# Side-chain choices for a minibinder against precorrin-3B methylase

This site on Metasolibacillus precorrin-3B methylase poses a problem of mixed chemistry. Its helices place nonpolar and aromatic surface beside acidic side chains and exposed backbone, and a binder has to accommodate them all.

Target sequence: MNQVQKMFTTMPTKTFATLKEQGDYTCLSVAPGIVNKHFTAQQLLTIAQLAGETGAIKYSAAHRLLVSVETARVEEVTAAFQEVDLYIYPAGNVATFKWCDFCDGEKLHAKDLAEQLFTEVEGLATKYRLRIGFNACASACYNAVYDDIALVYYQEQVDIWVGAVPMGRHAKPGKLVAKKVPAQDITGLLIALLNFYNTNAKDNEEFYKFAKRQQFFQEWLEQYRGNAI

Starting binder, 87 residues: GKPLSPESLKKVKELIEEAQEVIKSGSPDAKEKVKELIEEIVEEVKKSGGYTKKQFNYVMLALLKLGDRQKGISPRYVLDLVNSIQN

The predicted pose of the binder on its target:
């Protein structure tokens, strides 16, 4: 069997599904940093050692590694990952904030805004898991049109996209709902949006369904922009 | 809900305009003055005894915008103040 044929016929013997059959396992979502996208060798070694023969590691479409370990070991694994500066995403019905890496740190003009937004929203409880993405330029390298709420920065202004379904048979990009929001105003507007979602959504209502049935963005934008009162 | 009285609405709008002028001035005490004005606006809405959902959203957006435009004011602090109106 040649190497290409071998790649197509070899399946993993240890998967997240098979581990759940064997015991109580927890999946950690791990990245090389909050902004940084480059794993160090030590980070990967640590992940491999702590997953070991009893766990599993999976590359995710969400730009992170999924690491499944026995639930009893989660505190140990978490501490070891933090020791090597791995970032562990919060789990459950929470907001998570994904950033571009500012072209490997070379385009830092919007980094302070992104840090403020992360500080305000990461881990915040929400009615359903909610992905927020920040892209510091129009290239939108981190899939802006496929986040629940996507922010695309350009020249001290932010465009807002909402309501994407990133995968599955209903997959579709988000819709552009606001253009040229002054960057200095985006944190408050985002916080207001999250509060409105949490106050008015049904329990476990996915954000795209809420956004579809609520046509509030134009009224909000008009009120916000015309707010000379 | 019962709308804000015309008198309370006028006072809210005047306080917002005052806060905007303080921000534009850039004075060294602008942060504290803007915080005090935000708190005063929240108290005026609470004392009125009524507001519509549209008026509440207006106050929410206006105060969060003021907090964004004045360095050093936490968006969560402003949000908590505005949400206290609904208690």
């Amino acid at each position: 069997m040649n190497q290409v044929q071998k790649m197509f016929t070899t399946m993993p013997t240890k998967t997240f599904a098979t581990l759940k059959e064997q015991g109580d396992y927890t999946c950690l979502s791990v990245a090389p940093g909050i902004v940084n996208k480059h794993f160090t060798a030590q980070q990967l070694l640590t992940i491999a050692q702590l997953a070991g023969e009893t766990g599993a590691i999976k590359y995710s479409a969400a730009h992170r590694l999924l690491v499944s370990v026995e639930t009893a070991r989660v505190e140990e694994v978490t501490a070891a990952f933090q020791e090597v500066d791995l970032y562990i995403y919060p789990a459950g019905n929470v907001a998570t904030f994904k950033w571009c890496d500012f072209c490997d740190g070379e385009k830092l003009h919007a980094k302070d805004l992104a840090e403020q937004l992360f500080t305000e929203v990461e881990g915040l409880a929400t009615k359903y898991r909610l992905r927020i993405g920040f892209n510091a330029c129009a290239s939108a390298c981190y899939n802006a049109v496929y986040d629940d709420i996507a922010l695309v920065y350009y020249q001290e202004q932010v465009d807002i996209w909402v309501g994407a379904v990133p995968m599955g048979r209903h997959a579709k990009p988000g819709k552009l709902v606001a253009k040229k929001v002054p960057a200095q105003d985006i944190t408050g507007l985002l916080i207001a949006l999250l509060n409105f979602y949490n106050t008015n959504a049904k329990d476990n209502e996915e954000f795209y369904k809420f956004a579809k049935r609520q046509q509030f963005f134009q009224e909000w934008l008009e009120q916000y922009r015309g707010n000379a009162i | 809900g019962k709308p804000l009285s015309p008198e309370s609405l006028k006072k809210v709008k005047e306080l917002i305009e005052e806060a905007q002028e303080v921000i534009k001035s850039g004075s060294p005490d602008a942060k504290e003055k803007v915080k005090e004005l935000i708190e005063e606006i929240v108290e005026e809405v609470k004392k009125s005894g009524g507001y519509t959902k549209k008026q509440f959203n207006y106050v929410m957006l206006a105060l969060l915008k003021l907090g964004d435009r004045q360095k050093g004011i936490s968006p969560r602090y402003v949000l908590d103040l505005v949400n206290s109106i609904q208690n």

The binder approaches mainly with helices 3 and 4. Every mutation below is in the binder, and each variant is compared with the parent, the best design so far. All structures and binding outcomes are in silico predictions, not measurements.

## p.Lys65Arg

Problem: Does the p.Lys65Arg variant lose affinity for the target?

Solution: No, predicted affinity is preserved. In helix 3, Lys65 rests against target Asp185 and Tyr224 and hydrogen-bonds to the Tyr224 backbone. Arginine keeps that bond and adds a salt bridge to Asp185, but loses the Tyr224 packing as the pose shifts. The changes seem to cancel, and lysine stays.

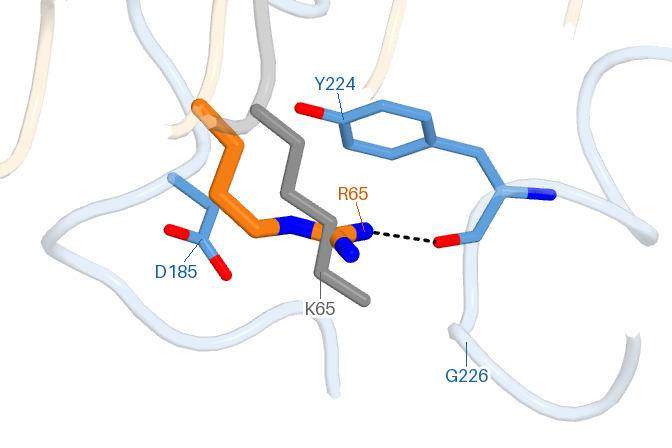
p.Lys65Arg near target Asp185 and Tyr224, with the old side chain gray, the new one orange and target residues blue. The close-ups each come from a single predicted structure, whose polar contacts are dashed; the discussion ignores those that don't recur across predictions.

## p.Met60Phe/p.Leu64Val/p.Arg76Lys

Problem: Could you tell me whether p.Met60Phe/p.Leu64Val/p.Arg76Lys tends to improve or spoil binding?

Solution: It is predicted to spoil it badly, leaving no reliable pose. Leu64 sits on target Gly188 and Ala192, which shorter valine may fail to reach. Met60 only grazes target Ala192 and Asn195, and Arg76 brushes Glu120 and Leu124. No single mutation can be blamed.

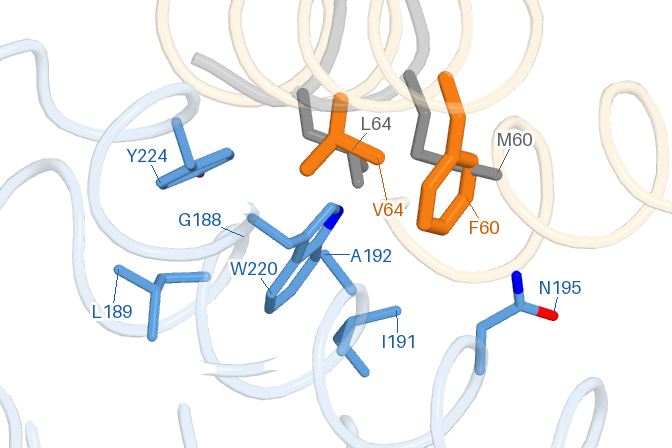
p.Met60Phe/p.Leu64Val near target Gly188, Ala192 and Asn195.

## p.Asp68Ser

Problem: Is p.Asp68Ser something I'd regret ordering, binding-wise?

Solution: No, predicted binding improves greatly. Asp68, in helix 3, holds a negative charge close to target Asp185. Small, neutral serine probably relieves that repulsion, while keeping a hydrogen bond to the target's Gly188 backbone and adding one to the Gln184 backbone. Elsewhere, Met60 settles against target Asn195, and Ser74 and Arg76 bond to target Glu120. This variant becomes the parent.

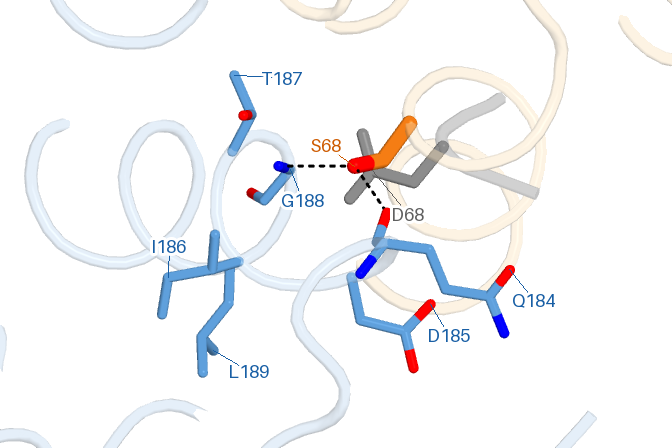
p.Asp68Ser near target Gln184, Asp185 and Gly188.

## p.Met60Glu

Problem: Does p.Met60Glu cost us anything in binding?

Solution: Yes, much predicted binding is lost. Glutamate replaces methionine's packing against target Asn195 with a hydrogen bond. That bond probably cannot repay the cost of stripping water from a carboxylate at the interface.

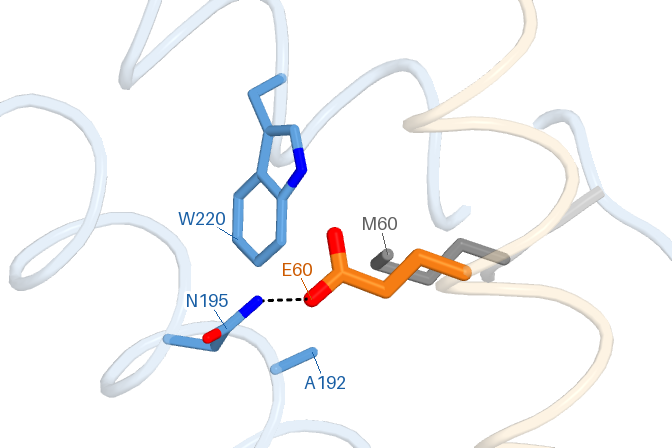
p.Met60Glu near target Ala192, Asn195 and Trp220.

## p.Tyr58Phe/p.Leu61Phe/p.Lys65Arg

Problem: What's the predicted effect of p.Tyr58Phe/p.Leu61Phe/p.Lys65Arg on binding?

Solution: Negative. Tyr58 only skims target Gln223, whereas Phe58 meets Ile229. Phe61 adds target Ala192 to leucine's contacts with Trp220, Gln223 and Tyr224, and Arg65 pairs with target Asp185. Meanwhile, Met60 and Ser68 lose their packing on the target. This mixed picture does not clearly explain the decline.

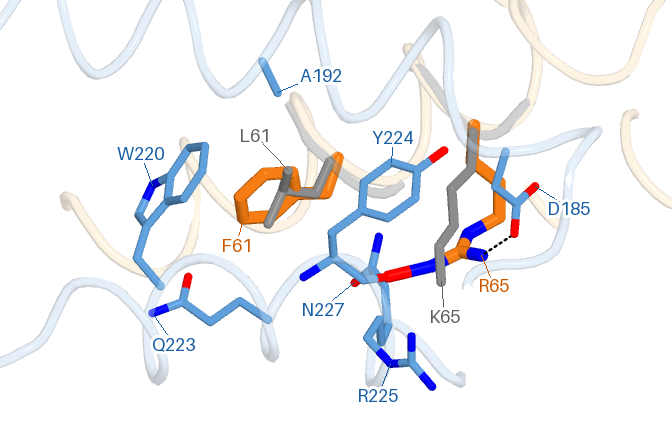
p.Leu61Phe/p.Lys65Arg near target Asp185, Trp220 and Tyr224.

## p.Lys65Arg

Problem: With Ser68 in place, is p.Lys65Arg an upgrade or a downgrade for binding?

Solution: Neither; the prediction is a sideways move. Arginine gains a salt bridge to target Asp185 but gives up lysine's packing and backbone hydrogen bond at target Tyr224. The trade appears even, so the parent stands.

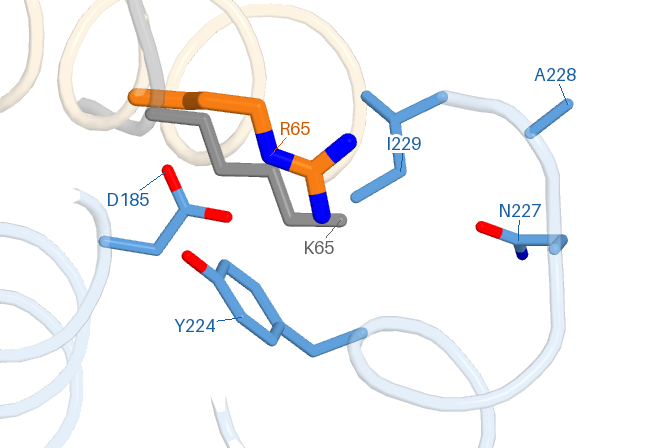
p.Lys65Arg near target Asp185 and Tyr224.

## p.Gln20Asn/p.Lys54Leu/p.Leu64Ile

Problem: Does the p.Gln20Asn/p.Lys54Leu/p.Leu64Ile variant lose affinity?

Solution: Yes, predicted affinity falls sharply. Position 20, in helix 1, has no lasting target contact either way. Position 54 loses its backbone hydrogen bond to target Gln223, Ile64 misses target Ile191, and Ser68 lets go of target Gln184. A new salt bridge from Arg76 to target Glu120 apparently cannot compensate.

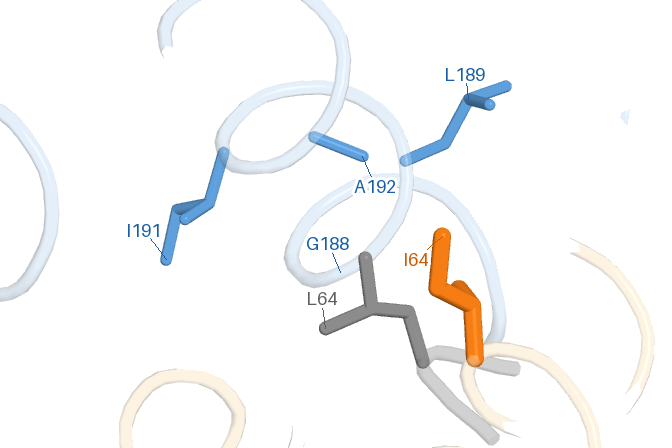
p.Leu64Ile near target Gly188, Ile191 and Ala192.

## p.Tyr58Asp/p.Leu64Tyr/p.Arg76Lys

Problem: Would you expect p.Tyr58Asp/p.Leu64Tyr/p.Arg76Lys to improve or spoil binding?

Solution: It is predicted to spoil it severely, with no dependable pose. Tyrosine may be too bulky for Leu64's place against target Gly188, Ile191 and Ala192. However, the variant also puts an acid near target Gln223 and alters Arg76, which lies on target Glu120, so the cause is unresolved.

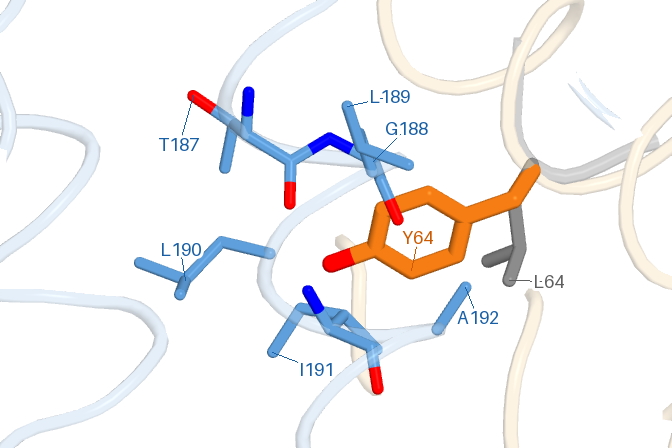
p.Leu64Tyr laid onto the parent's pose, near target Gly188, Ile191 and Ala192.

## p.Leu79Asn

Problem: Would I regret ordering p.Leu79Asn?

Solution: Probably; predicted binding gets worse. In helix 4, Leu79 covers target Ile191 and Asn195. Asparagine still touches Ile191 and hydrogen-bonds to Asn195, but its amide is likely a poorer partner for isoleucine. Ser68 also loses its hold on target Gln184 and Asp185, though other contacts form.

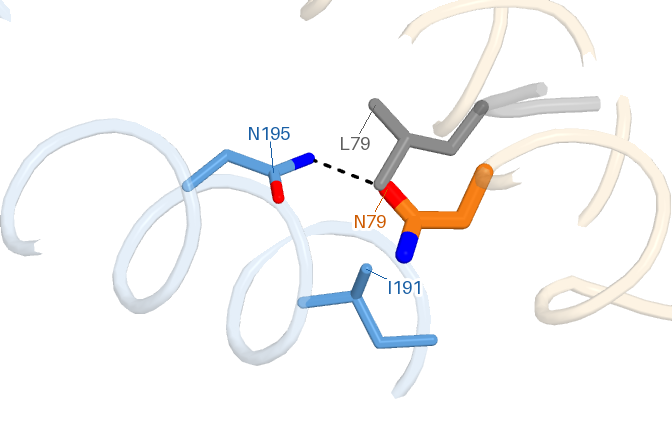
p.Leu79Asn near target Ile191 and Asn195.

## p.Ala62Asp/p.Lys65Gln/p.Ser74Asp

Problem: Does p.Ala62Asp/p.Lys65Gln/p.Ser74Asp cost us any binding?

Solution: Yes, the predicted loss is large, and no credible pose emerges. Ala62 has no stable target contact, but Lys65 bonds to the target's Tyr224 backbone and Ser74, in a loop, to target Glu120. Adding two acids and removing a positive charge plausibly suits this acidic site poorly.

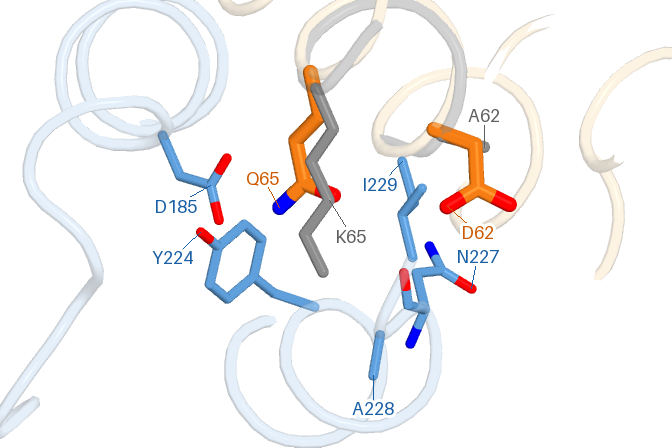
p.Ala62Asp/p.Lys65Gln laid onto the parent's pose, near target Asp185 and Tyr224.

## p.Lys65Tyr/p.Ser74Lys/p.Leu79Ile

Problem: In brief, what does p.Lys65Tyr/p.Ser74Lys/p.Leu79Ile do to predicted binding?

Solution: The effect is strongly negative, and the pose becomes uncertain. Lys65 loses the amine suited to the target's Tyr224 backbone, Ser74 loses the hydroxyl facing target Glu120, and position 79 changes shape over target Ile191. Any of these could be responsible.

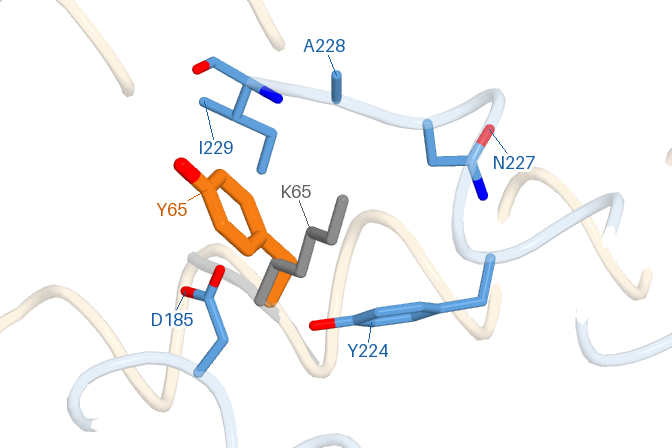
p.Lys65Tyr laid onto the parent's pose, near target Asp185 and Tyr224.

## p.Leu79Glu

Problem: For binding, is p.Leu79Glu an upgrade or a downgrade?

Solution: A steep predicted downgrade, with no trustworthy pose. Glutamate would bring a charge to where leucine covers target Ile191 and Asn195. It fares worse than neutral asparagine, consistent with a position that prefers nonpolar surface.

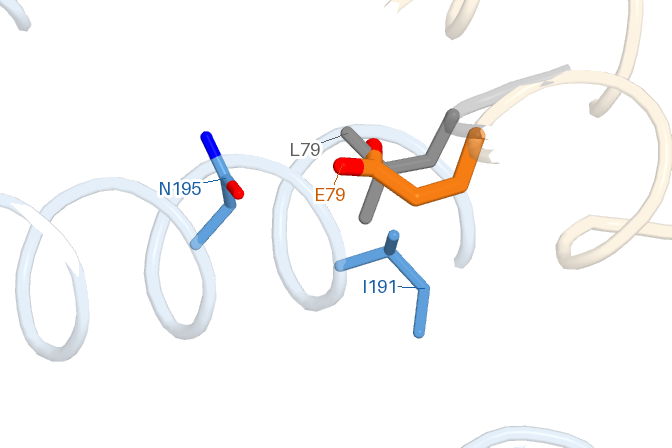
p.Leu79Glu laid onto the parent's pose, near target Ile191 and Asn195.

## p.Leu64Ile

Problem: Does p.Leu64Ile alone lose affinity?

Solution: Yes, predicted affinity drops a long way. Leucine spans target Gly188, Ile191 and Ala192, while isoleucine retains only Gly188. The pose shifts, and Ser68 loses its bond to target Gln184. The two side chains are isomers, so shape is the likely cause: branching next to the backbone seems to fit poorly here.

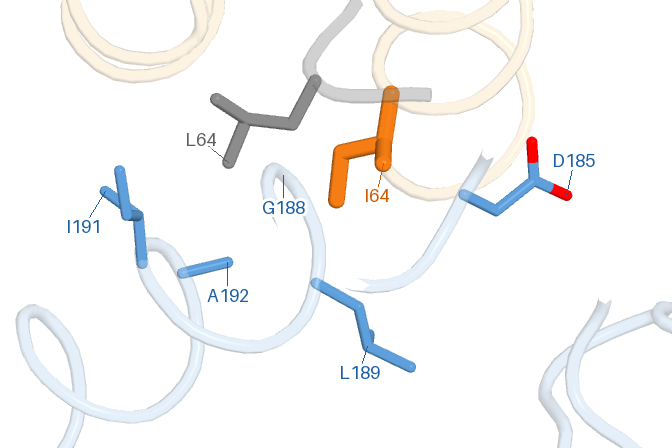
p.Leu64Ile near target Gly188, Ile191 and Ala192.

## p.Lys54Ala

Problem: Could you let me know whether p.Lys54Ala improves or spoils binding?

Solution: It seems to do neither in the prediction. The backbone hydrogen bond from this helix 3 position to target Gln223 fades to a glancing contact, while Arg76 gains packing on target Ile191. Lys54 appears dispensable, but the parent is kept.

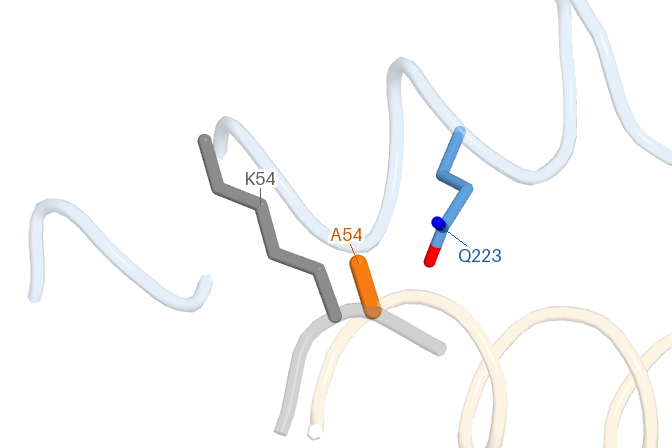
p.Lys54Ala near target Gln223.

## p.Asn57Ile/p.Ser68His/p.Pro75Thr

Problem: Is p.Asn57Ile/p.Ser68His/p.Pro75Thr an order I'd regret?

Solution: Probably; predicted binding is far worse, with no convincing pose. Histidine may crowd the target backbone at Gln184 and Gly188, where serine fits. The variant also replaces Pro75, which rests on target Glu120 and Thr187, and Asn57, which skims Trp220 and Gln223, so blame cannot be assigned.

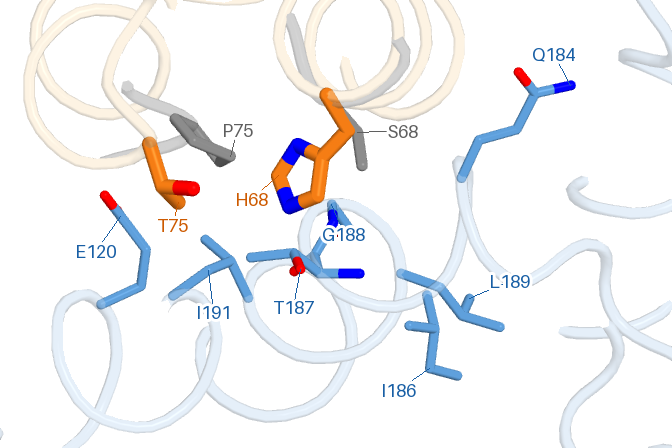
p.Ser68His/p.Pro75Thr laid onto the parent's pose, near target Glu120, Gln184 and Gly188.

## p.Met60Thr/p.Leu61Trp/p.Ser68Thr

Problem: Is there a binding cost to p.Met60Thr/p.Leu61Trp/p.Ser68Thr?

Solution: Yes, a heavy predicted one, and no pose is well supported. Tryptophan may overfill Leu61's space beside target Trp220 and Tyr224. The threonines add branching to helix 3 opposite target Asn195 and Gly188. These effects cannot be separated.

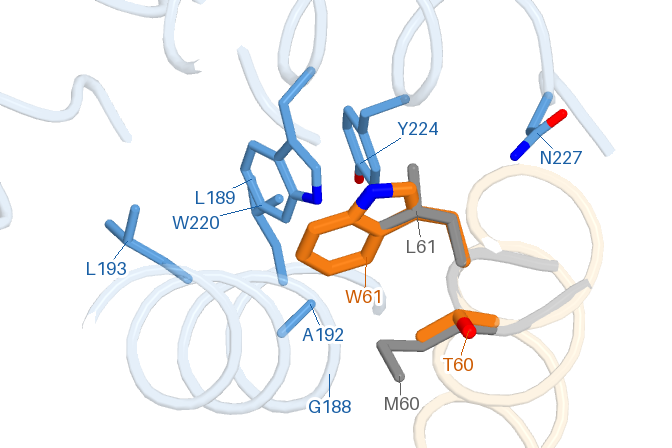
p.Met60Thr/p.Leu61Trp laid onto the parent's pose, near target Ala192, Trp220 and Tyr224.

## p.Leu79Ala

Problem: What's the predicted effect of p.Leu79Ala on binding, briefly?

Solution: Very negative, with no reliable pose. Alanine is nonpolar but probably too short to cover target Ile191 and Asn195. Together with the asparagine and glutamate results, this suggests that position 79 needs both reach and hydrophobicity.

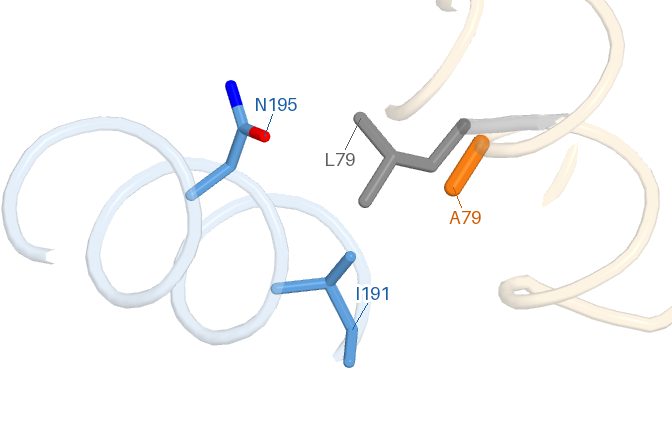
p.Leu79Ala laid onto the parent's pose, near target Ile191 and Asn195.

## p.Gly26Lys/p.Leu61Phe/p.Gly67Ala

Problem: For binding, is p.Gly26Lys/p.Leu61Phe/p.Gly67Ala an upgrade or a downgrade?

Solution: A large predicted upgrade, and the new parent. Phe61 keeps leucine's contacts with target Trp220, Gln223 and Tyr224 and adds Ala192 and Asn227. Arg69 and Arg76 gain hydrogen bonds to target backbone, though Met60 leaves target Asn195. Positions 26 and 67 make no lasting target contact before or after, but alanine may steady helix 3. Phe61 also appears in an earlier, worse variant, so the credit belongs to the combination.

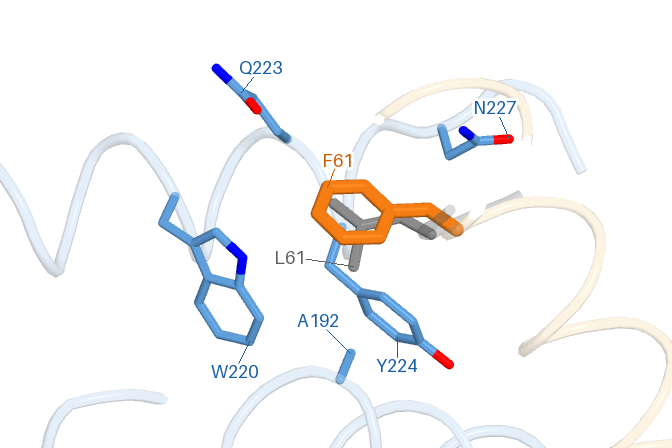
p.Leu61Phe near target Ala192, Trp220, Tyr224 and Asn227.

## What the target wants from a binder

The best design is p.Gly26Lys/p.Leu61Phe/p.Gly67Ala/p.Asp68Ser, predicted to bind far better than the start, with a confidently modelled interface.

Final sequence: GKPLSPESLKKVKELIEEAQEVIKSKSPDAKEKVKELIEEIVEEVKKSGGYTKKQFNYVMFALLKLASRQKGISPRYVLDLVNSIQN

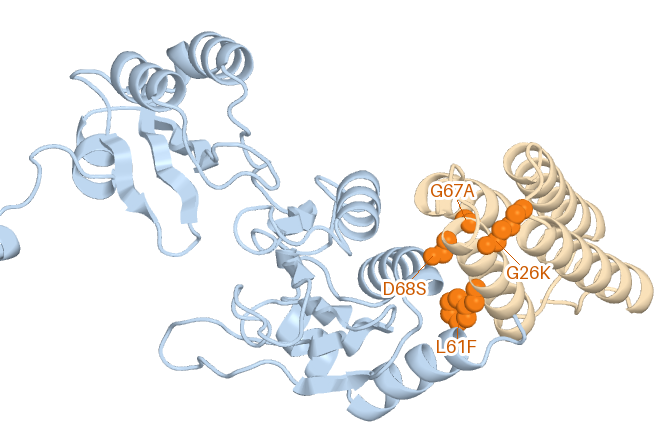
The final complex, with the target pale blue, the binder pale orange and side chains that differ from the start as orange spheres.

The predictions favor a nonpolar center: Leu64 on target Gly188 and Ala192, Leu79 on target Ile191 and Asn195, and Phe61, with its accompanying mutations, against target Trp220 and Tyr224.

Around it, they favor small, neutral Ser68 bonding to target backbone beside Asp185, and lysine or arginine at binder position 65. In the final model, Arg69 pairs with target Asp185, while Ser74, Pro75 and Arg76 engage target Glu120, though none is tested alone.

They disfavor acids at binder positions 60, 68 and 79, isoleucine at 64, and a short or polar side chain at 79. Here, an extra hydrogen bond or salt bridge does not by itself improve predicted binding, especially when it displaces good packing.